# Mutating a nanobody against a Haladaptatus output domain

The target is a halobacterial output domain-containing protein from Haladaptatus, possibly just one domain of it. Its site combines a largely hydrophobic helical surface, neighbouring loops and the edge of a β-strand.

Target sequence: MTSGDQFEPSTKTVNSLAIVEAVANREGVPALQLQPPLYEAVDPDALDTLLTTERSVSQSPITIQFEYAGYRIIVDSDDEFRIE

Starting nanobody (VHH): QVQLQESGGGLVQAGGSLRLSCAASGSISDSAIMGWYRQAPGKQREFVAISIGKMMIYAGSVKGRFTISRDNAKNTVYLQMNSLEPEDTAVYYCNVDQDGVDYWGQGTQVTVSA

Predicted structure:
Amino acid sequence: MTSGDQFEPSTKTVNSLAIVEAVANREGVPALQLQPPLYEAVDPDALDTLLTTERSVSQSPITIQFEYAGYRIIVDSDDEFRIE
Amino acid sequence: QVQLQESGGGLVQAGGSLRLSCAASGSISDSAIMGWYRQAPGKQREFVAISIGKMMIYAGSVKGRFTISRDNAKNTVYLQMNSLEPEDTAVYYCNVDQDGVDYWGQGTQVTVSA
């Protein structure tokens, strides 16, 4: 038996850090050098709270969208995001 | 005291577009939550879209078709509605939540004909 069938979903969630890392990768820079910082676009703690708390109790799917570093960030209620 | 005035509703054929506007009078903080809800006949009022700071949050049923935007200098929030379907027919209400106090507009009717 492997280490668990929910290992990746329970340890890998969409959060503010994952978004910054993905945008930095698109820009070809280390995340620590990415400008502007995420907090200039959104409150990272508020974003993380929305993604972890409301999704577990809500029956209605939602989509969160904001602009960051020249990209449009779109976060669906399925704990996935895309960068456009 | 905040008063809200919606405009831009009307009758449109399926596949068409409308743009709703909601102008707020009074003092509105840049951190206030502004948004849109709708109520179809015989149904509960449902969330459509809100703007919190620079985040926009949408109901899944309108994702990709509706876009909320906000002009803080004019205390105005907009809802661009594209690819309208008959199921979007409802009274659309503007909402502002500031410091825990909800303000609501009178509503504007949107009717989408097949």
């Amino acid at each position: 038996m492997t280490s668990g069938d929910q290992f990746e979903p329970s340890t890998k969630t969409v959060n503010s850090l994952a978004i910054v890392e993905a945008v930095a990768n698109r820009e070809g820079v280390p995340a620590l050098q990415l400008q502007p910082p995420l907090y200039e676009a959104v409150d990272p703690d508020a974003l993380d709270t929305l993604l972890t708390t409301e999704r577990s109790v809500s029956q209605s799917p939602i989509t969160i969208q904001f602009e960051y570093a020249g990209y449009r960030i779109i976060v669906d209620s399925d704990d996935e995001f895309r960068i456009e | 005291q905040v008063q809200l005035q919606e405009s831009g509703g009307g009758l449109v054929q399926a596949g068409g577009s409308l743009r709703l506007s909601c102008a707020a009078s009074g003092s509105i903080s840049d951190s206030a939550i502004m948004g849109w809800y709708r109520q179809a006949p015989g149904k509960q009022r449902e969330f459509v879209a809100i703007s919190i700071g620079k985040m926009m949050i949408y109901a899944g049923s309108v994702k990709g078709r509706f876009t909320i935007s906000r002009d803080n200098a004019k205390n105005t929030v907009y809802l661009q509605m594209n690819s309208l379907e008959p199921e979007d027919t409802a009274v659309y209400y503007c909402n502002v939540d500031q410091d825990g106090v909800d303000y609501w507009g009178q509503g504007t009717q949107v009717t989408v004909s097949a």

All structures and binding outcomes here are computed predictions, not measurements. Residues are numbered sequentially along each chain, not by an antibody scheme.

At the start, the binder's CDR2 pairs its backbone with the target strand at T63 and Q65. From the binder's framework, G60 hydrogen-bonds to target P61, and K63 forms a salt bridge with target D76. Each round mutates the parent, the best design so far.

## Round 1: I57L and Y58W

Binder I57 rests on target I62 and I64, while binder Y58 pairs with the target T63 backbone and touches target Q65. The variant probably binds far worse and is dropped. It has no reliable pose, so contacts cannot explain the loss.

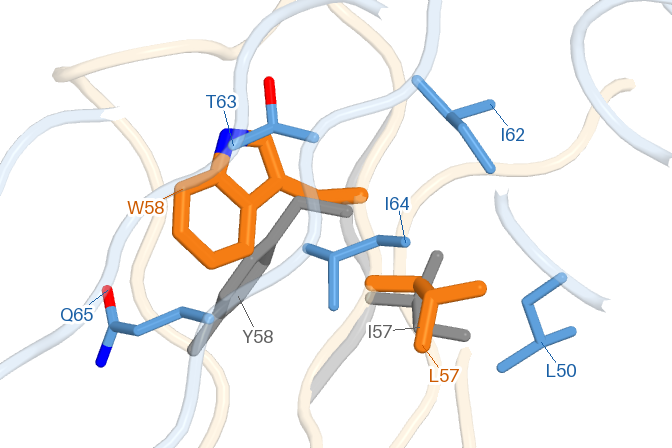
I57L and Y58W, with old side chains gray, new ones orange, and target residues including I62, I64 and Q65 blue. Each close-up shows one of several predicted models, with close polar atoms joined by dashes; the discussion ignores those that don't recur across predictions.

## Round 2: I57R and Y58I

The same binder pair, lying along target I62 to Q65, changes again. With these mutations, predicted binding is greatly weakened, and the parent stays. No dependable complex emerges. Burying a charged arginine among isoleucines could be costly, though Y58I may contribute.

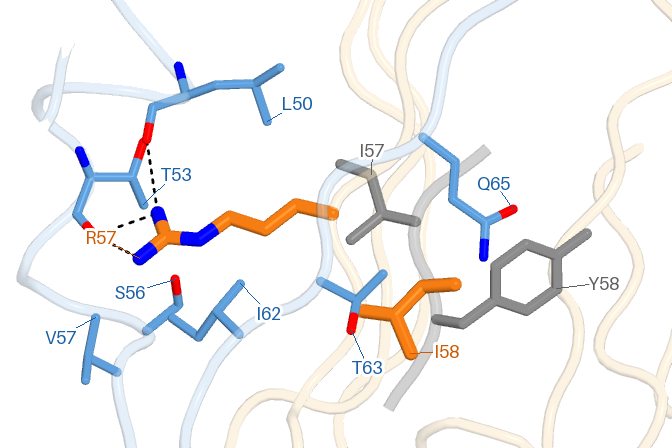
I57R and Y58I near target I62, T63 and Q65.

## Round 3: M56L and I57V

Binder M56 pairs with the backbone of target Q65, and binder I57 touches target I62 and I64. The mutations appear to improve predicted binding, and both carry forward. The new residues keep those contacts, and binder M55 gains target A46. Slightly more compact side chains may seat the strand better, though neither can be credited alone.

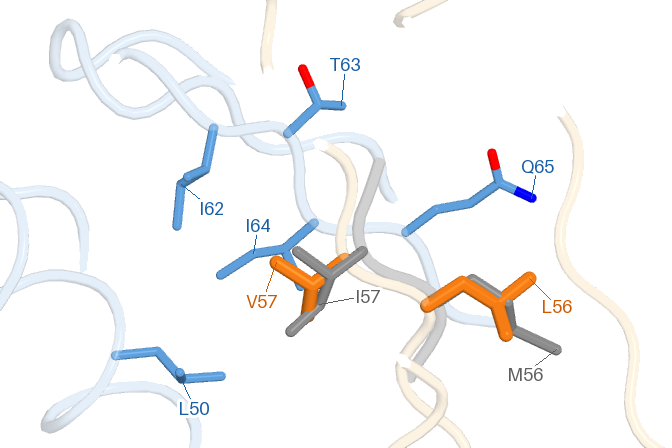
M56L and I57V near target I62, I64 and Q65.

## Round 4: I52G and V57T

Binder I52 grazes target L50, and binder V57 sits against target I62 and I64. The resulting binder is expected to grip less firmly and is dropped. G52 has no stable contact, while T57 keeps valine's partners. A hydroxyl in a nonpolar patch, or a looser loop, could be responsible.

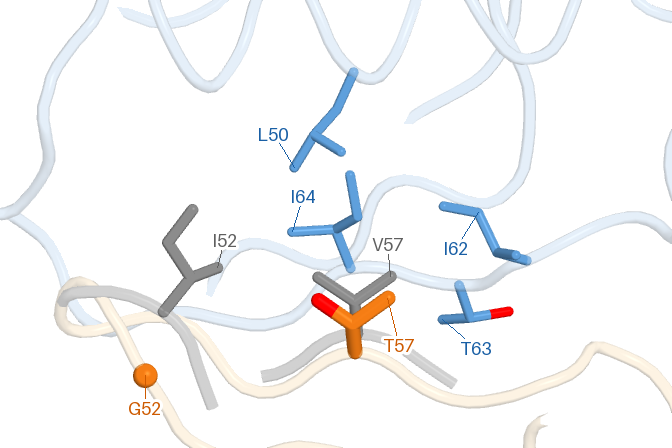
I52G and V57T near target L50, I62 and I64.

## Round 5: K54R and L56W

Binder K54 hydrogen-bonds to the target E40 backbone and touches target A41; binder L56 pairs with target Q65. Predicted recognition is about equal to that of the parent, which stays. R54 adds a bond to the target A41 backbone, W56 lies on target Q65 and F66, and binder Y58 touches target Q65. The extra contacts bring no evident benefit.

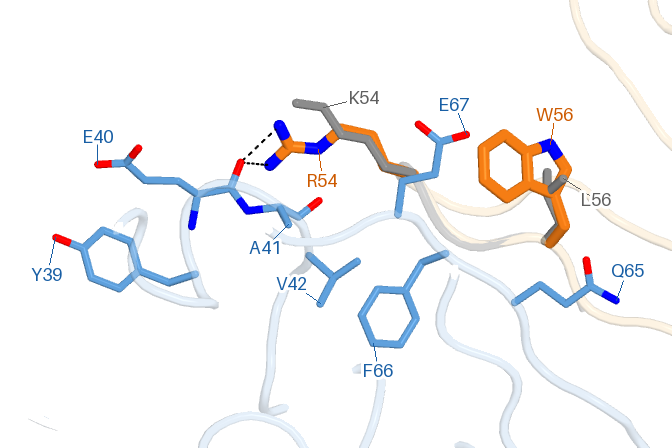
K54R and L56W near target E40, A41, Q65 and F66.

## Round 6: M55Y and L56G

Binder M55 nestles among target V42, A46, L47, L50, I64 and F66, and binder L56 pairs with target Q65. The mutations leave a weaker predicted binder, which is dropped. Y55 bonds to the target D43 backbone but loses target A46 and L50. G56 keeps its pairing, while binder K54 loses its bond to target E40. A rigid ring may fit this pocket poorly, and glycine may loosen the strand.

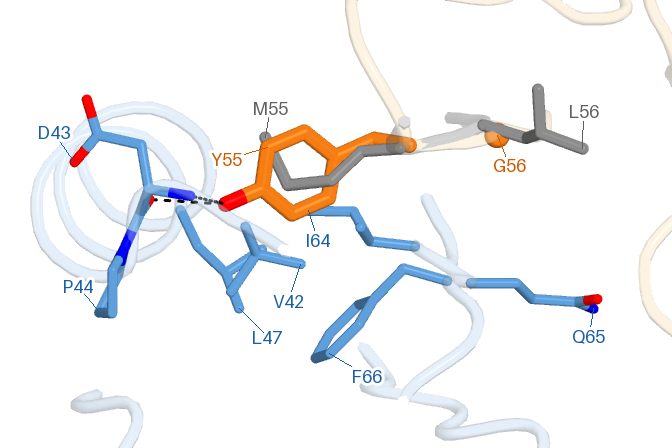
M55Y and L56G near target V42, D43, L47 and Q65.

## Round 7: L56F and V57S

Binder L56 pairs with target Q65, and binder V57 covers target I62 and I64. This variant is predicted to bind far worse and is discarded. Its placement is uncertain. Since position 56 accepts tryptophan in round 5, the small, polar serine is the likelier cause.

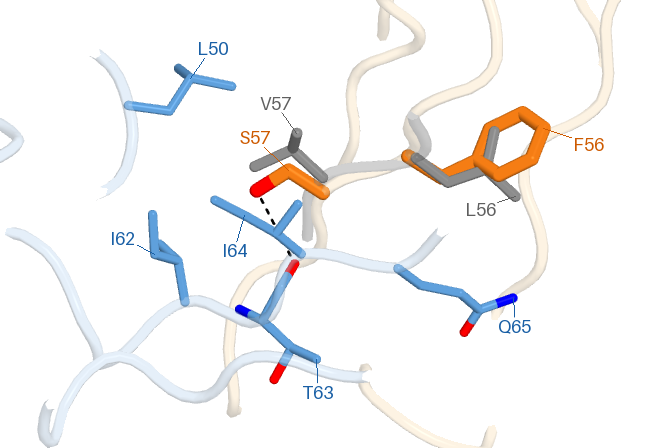
L56F and V57S near target I62, I64 and Q65.

## Round 8: M55W and V57Q

Binder M55 fills the pocket between target helix and strand, beside binder V57 on target I62 and I64. When both are mutated, modelled binding is sharply weakened, and the parent stays. No pose is trustworthy. Tryptophan may overfill the pocket, and glutamine brings a polar amide to a hydrophobic surface.

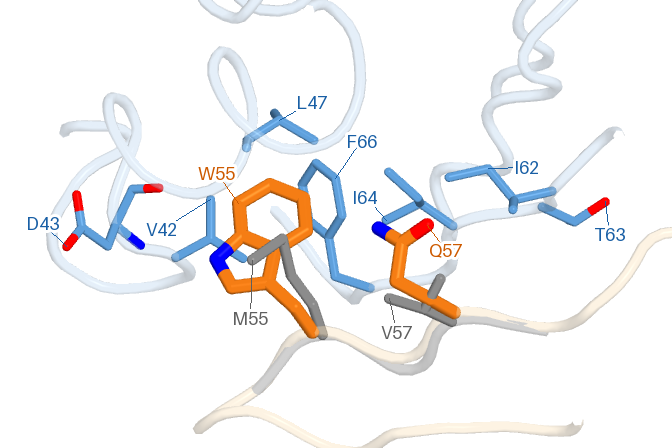
M55W and V57Q, laid onto the parent's pose, near target V42, L47, I62 and I64.

## Round 9: M55Q and V57I

Binder M55 and V57 both touch target I64 in the hydrophobic patch. The mutations appear to impair computed binding severely and are dropped. The binder finds no settled position. Isoleucine at 57 is compatible with the starting interface, so suspicion falls on glutamine, similar to methionine in length but polar.

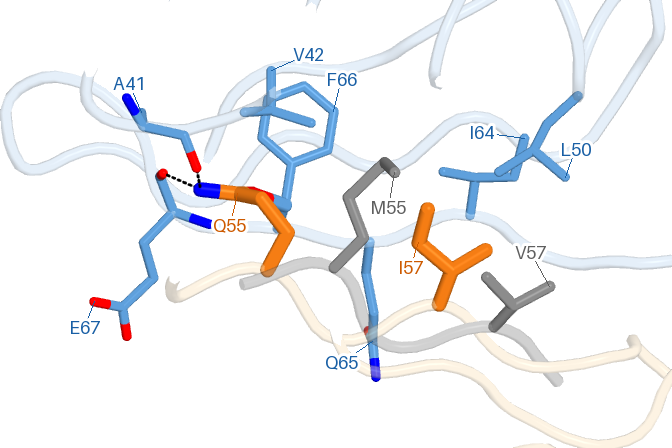
M55Q and V57I near target V42, L50, I64 and F66.

## Round 10: K54G and Y58M

Binder K54 contacts target E40 and A41, and binder Y58 pairs with target T63. The mutations yield a binder predicted to grip more firmly, and both carry forward. G54 only skims the target, and M58 keeps the backbone pairing. Binder G53 gains a backbone hydrogen bond with target D43, and binder I52 reaches target A46. Glycine may let the turn settle closer, although its effect is not separated from Y58M.

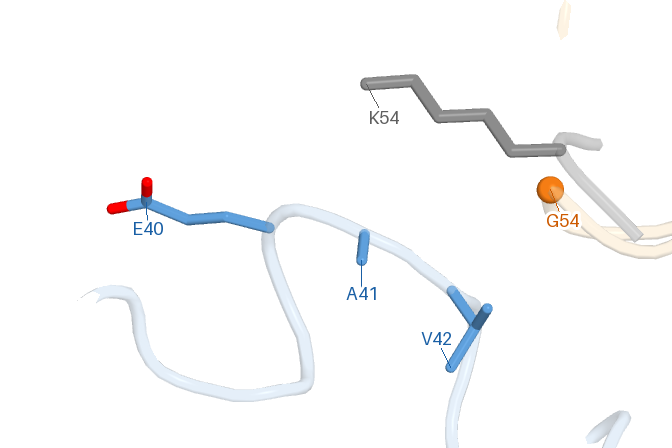
K54G near target E40, A41 and V42.

## Round 11: I52W and A59L

Binder I52 touches target A46, and framework A59 of the binder grazes target P61. Predicted recognition improves, and this variant becomes the parent. W52 spreads across target A46, T49 and L50, while L59 stays peripheral. Binder F47 and K63 gain contact with target S58 and T63, respectively. The broad indole covering the helix is a plausible reason, but A59L may share the credit.

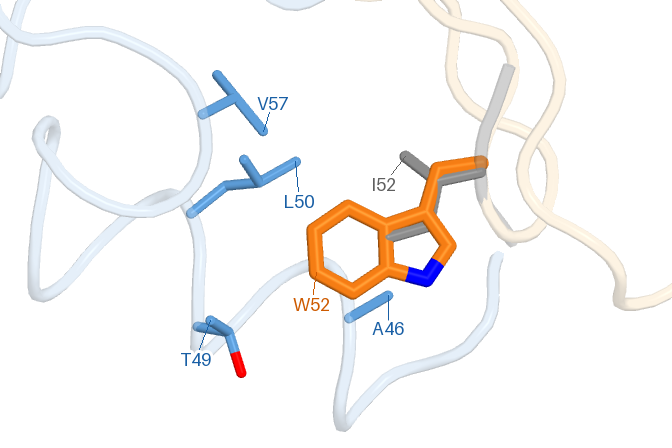
I52W near target A46, T49 and L50.

## Round 12: I50W and V57P

Binder I50 brushes target V57, while the binder's own V57 rests on target I62 and I64. The change leaves a weaker binder in the model and is dropped. W50 touches target L50 and V57, and P57 trades both isoleucines for target L50. Proline suits β-strands poorly, and the new packing may not repay what is lost.

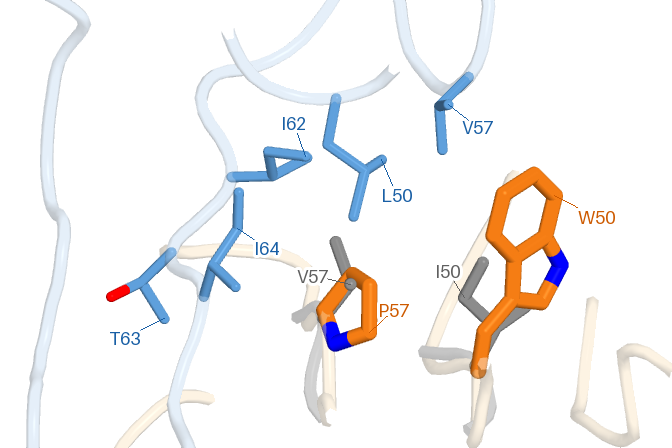
I50W and V57P near target L50, V57, I62 and I64.

## Round 13: L56D and V57N

Binder L56 and V57 line the target strand at I62, I64 and Q65. The variant is expected to bind far worse, so the parent stays. No credible pose is found. Both replacements are polar and poor strand formers, which could undermine packing and backbone pairing together.

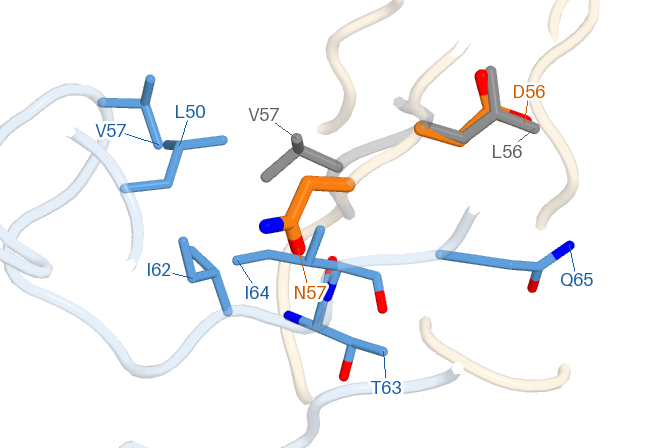
L56D and V57N, laid onto the parent's pose, near target I62, I64 and Q65.

## Round 14: W52R and M58Y

Binder W52 covers target A46, T49 and L50, and binder M58 pairs with target T63. With these mutations, predicted binding is weakened, and neither is kept. Y58 retains the pairing, but R52 hardly meets the helix. Binder F47 loses target V57 and S58, and binder G53 its bond to target D43. Removing the indole may unseat these neighbours.

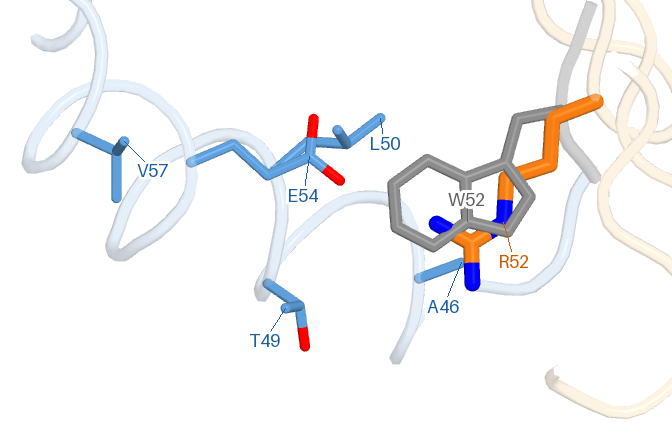
W52R near target A46, T49 and L50.

## Round 15: I50H and G53S

Binder I50 lightly touches target V57, and binder G53 bonds to the target D43 backbone. The mutations appear to impair predicted binding greatly and are dropped. H50 has no lasting contact, and S53 loses the bond. Binder F47 leaves target V57 and S58, and binder W52 leaves target T49. The turn may need a backbone shape that glycine adopts most easily.

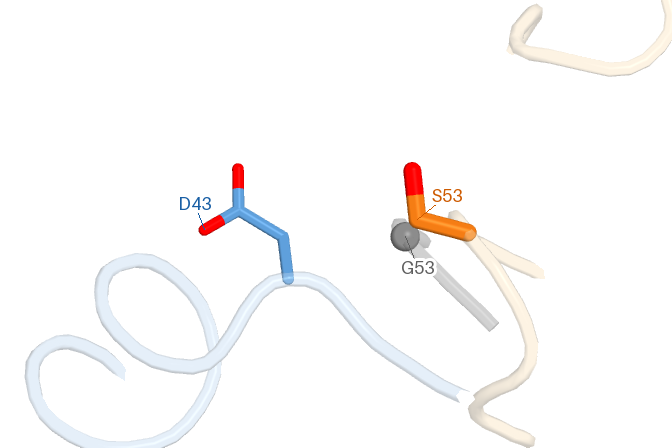
G53S near target D43.

## Round 16: I50V and G53K

Binder I50, at the edge of target V57, and binder G53, bonded to target D43, change again. The resulting binder is modelled to grip far less firmly and is discarded. V50 makes no consistent contact, K53 loses the bond, and binder F47 and W52 suffer the same losses as in round 15. The repeat with a mild change at 50 suggests that losing glycine matters.

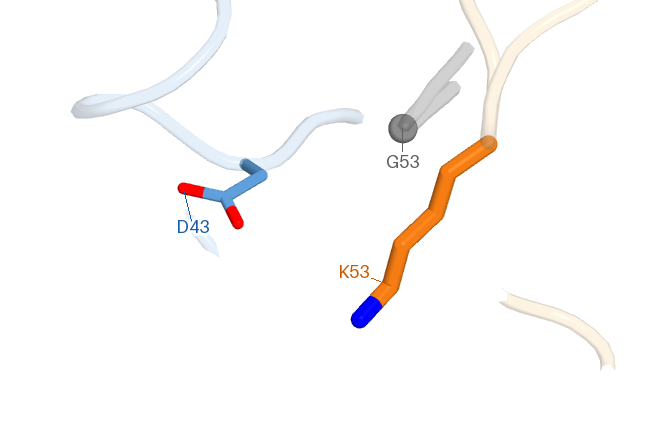
G53K near target D43.

## Round 17: G54D and L56K

Binder G54 skims target A41, V42, Q65 and F66, and binder L56 pairs with target Q65. Computed recognition is far poorer than in the parent, which stays. K56 keeps the pairing and D54 makes little contact, but binder G53 loses target D43 and binder W52 loses target T49. Aspartate may reshape the turn or be repelled by this acidic target; lysine's share is unclear.

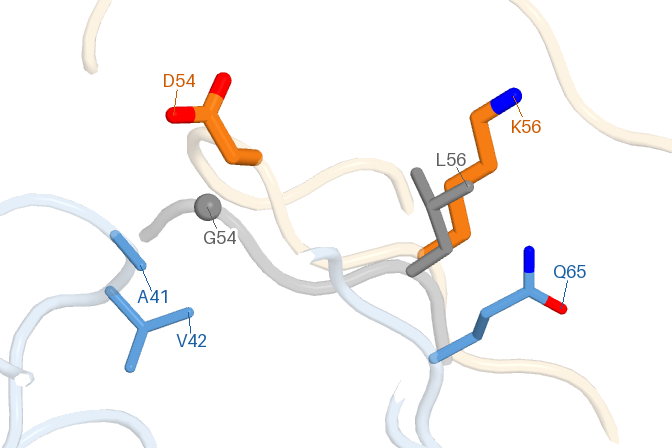
G54D and L56K near target A41, V42 and Q65.

## Round 18: G53K and M55I

Binder G53 bonds to target D43, and binder M55 bridges the target helix and strand. The mutations leave a much weaker predicted binder and are dropped. K53 exchanges the backbone bond for a salt bridge with target D43, and I55 loses target I64 and F66. Binder V57 gains target L50, but binder F47 and W52 again lose contacts. The salt bridge apparently cannot offset the poorer fit.

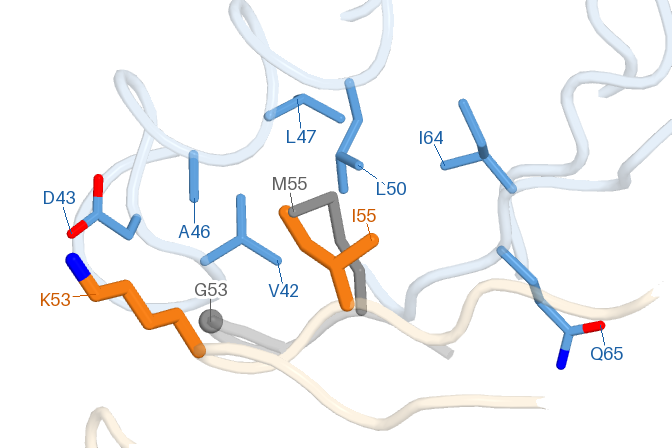
G53K and M55I near target D43, L47, L50 and I64.

## Round 19: G53N and M55S

Binder G53 holds the target D43 backbone, and binder M55 occupies the hydrophobic pocket. The variant is predicted to bind far worse, and the parent stays. There is no reliable pose to inspect. Serine would probably leave the pocket underfilled, and asparagine may disturb the turn.

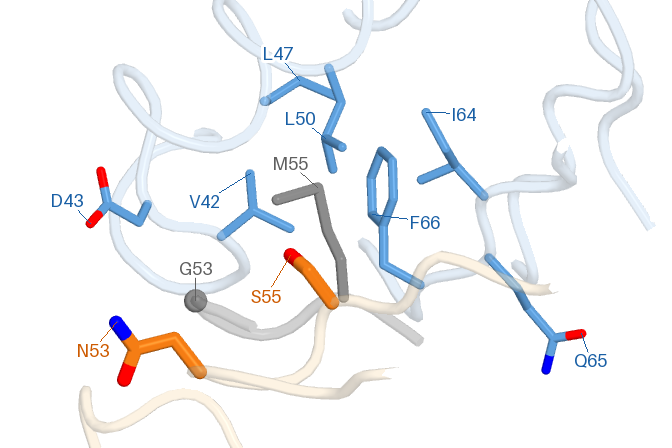
G53N and M55S, laid onto the parent's pose, near target D43, L47, L50 and F66.

## The resulting design

The best design comes from round 11 and carries I52W, K54G, M56L, I57V, Y58M and A59L. It is predicted to bind far better than the start, with a confidently modelled interface.

Final sequence: QVQLQESGGGLVQAGGSLRLSCAASGSISDSAIMGWYRQAPGKQREFVAISWGGMLVMLGSVKGRFTISRDNAKNTVYLQMNSLEPEDTAVYYCNVDQDGVDYWGQGTQVTVSA

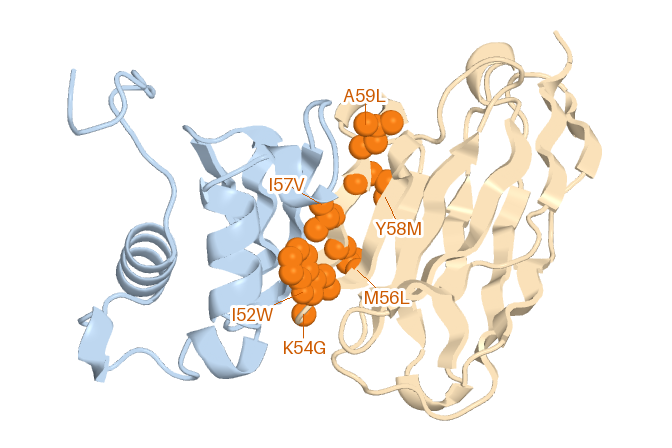
The final complex, with the target pale blue, the binder pale orange and side chains that differ from the start as orange spheres.

## What the predictions favor

The predictions favor a binder that extends the target's sheet, with binder 56, 58 and 60 bonding to the backbones of target Q65, T63 and P61. Leucine at 56 and methionine at 58 suit this pairing. Binder 55 is best as methionine, flexible and long enough to reach both helix and strand, and binder 57 as a compact, β-branched hydrophobe on target I62 and I64.

Around that core, the favored binder has a broad aromatic at 52 over the target helix and glycines at 53 and 54 beside target D43. Its framework adds F47 packing and the K63 salt bridge to target D76.

Because mutations come in pairs, these single-position preferences are inferences. They argue against polar residues at binder 55 or 57, rings or β-branching at 55, proline at 57, any side chain at 53, and charges at 52 or 56. New contacts are not worth pursuing at the cost of the hydrophobic core or the backbone bonds.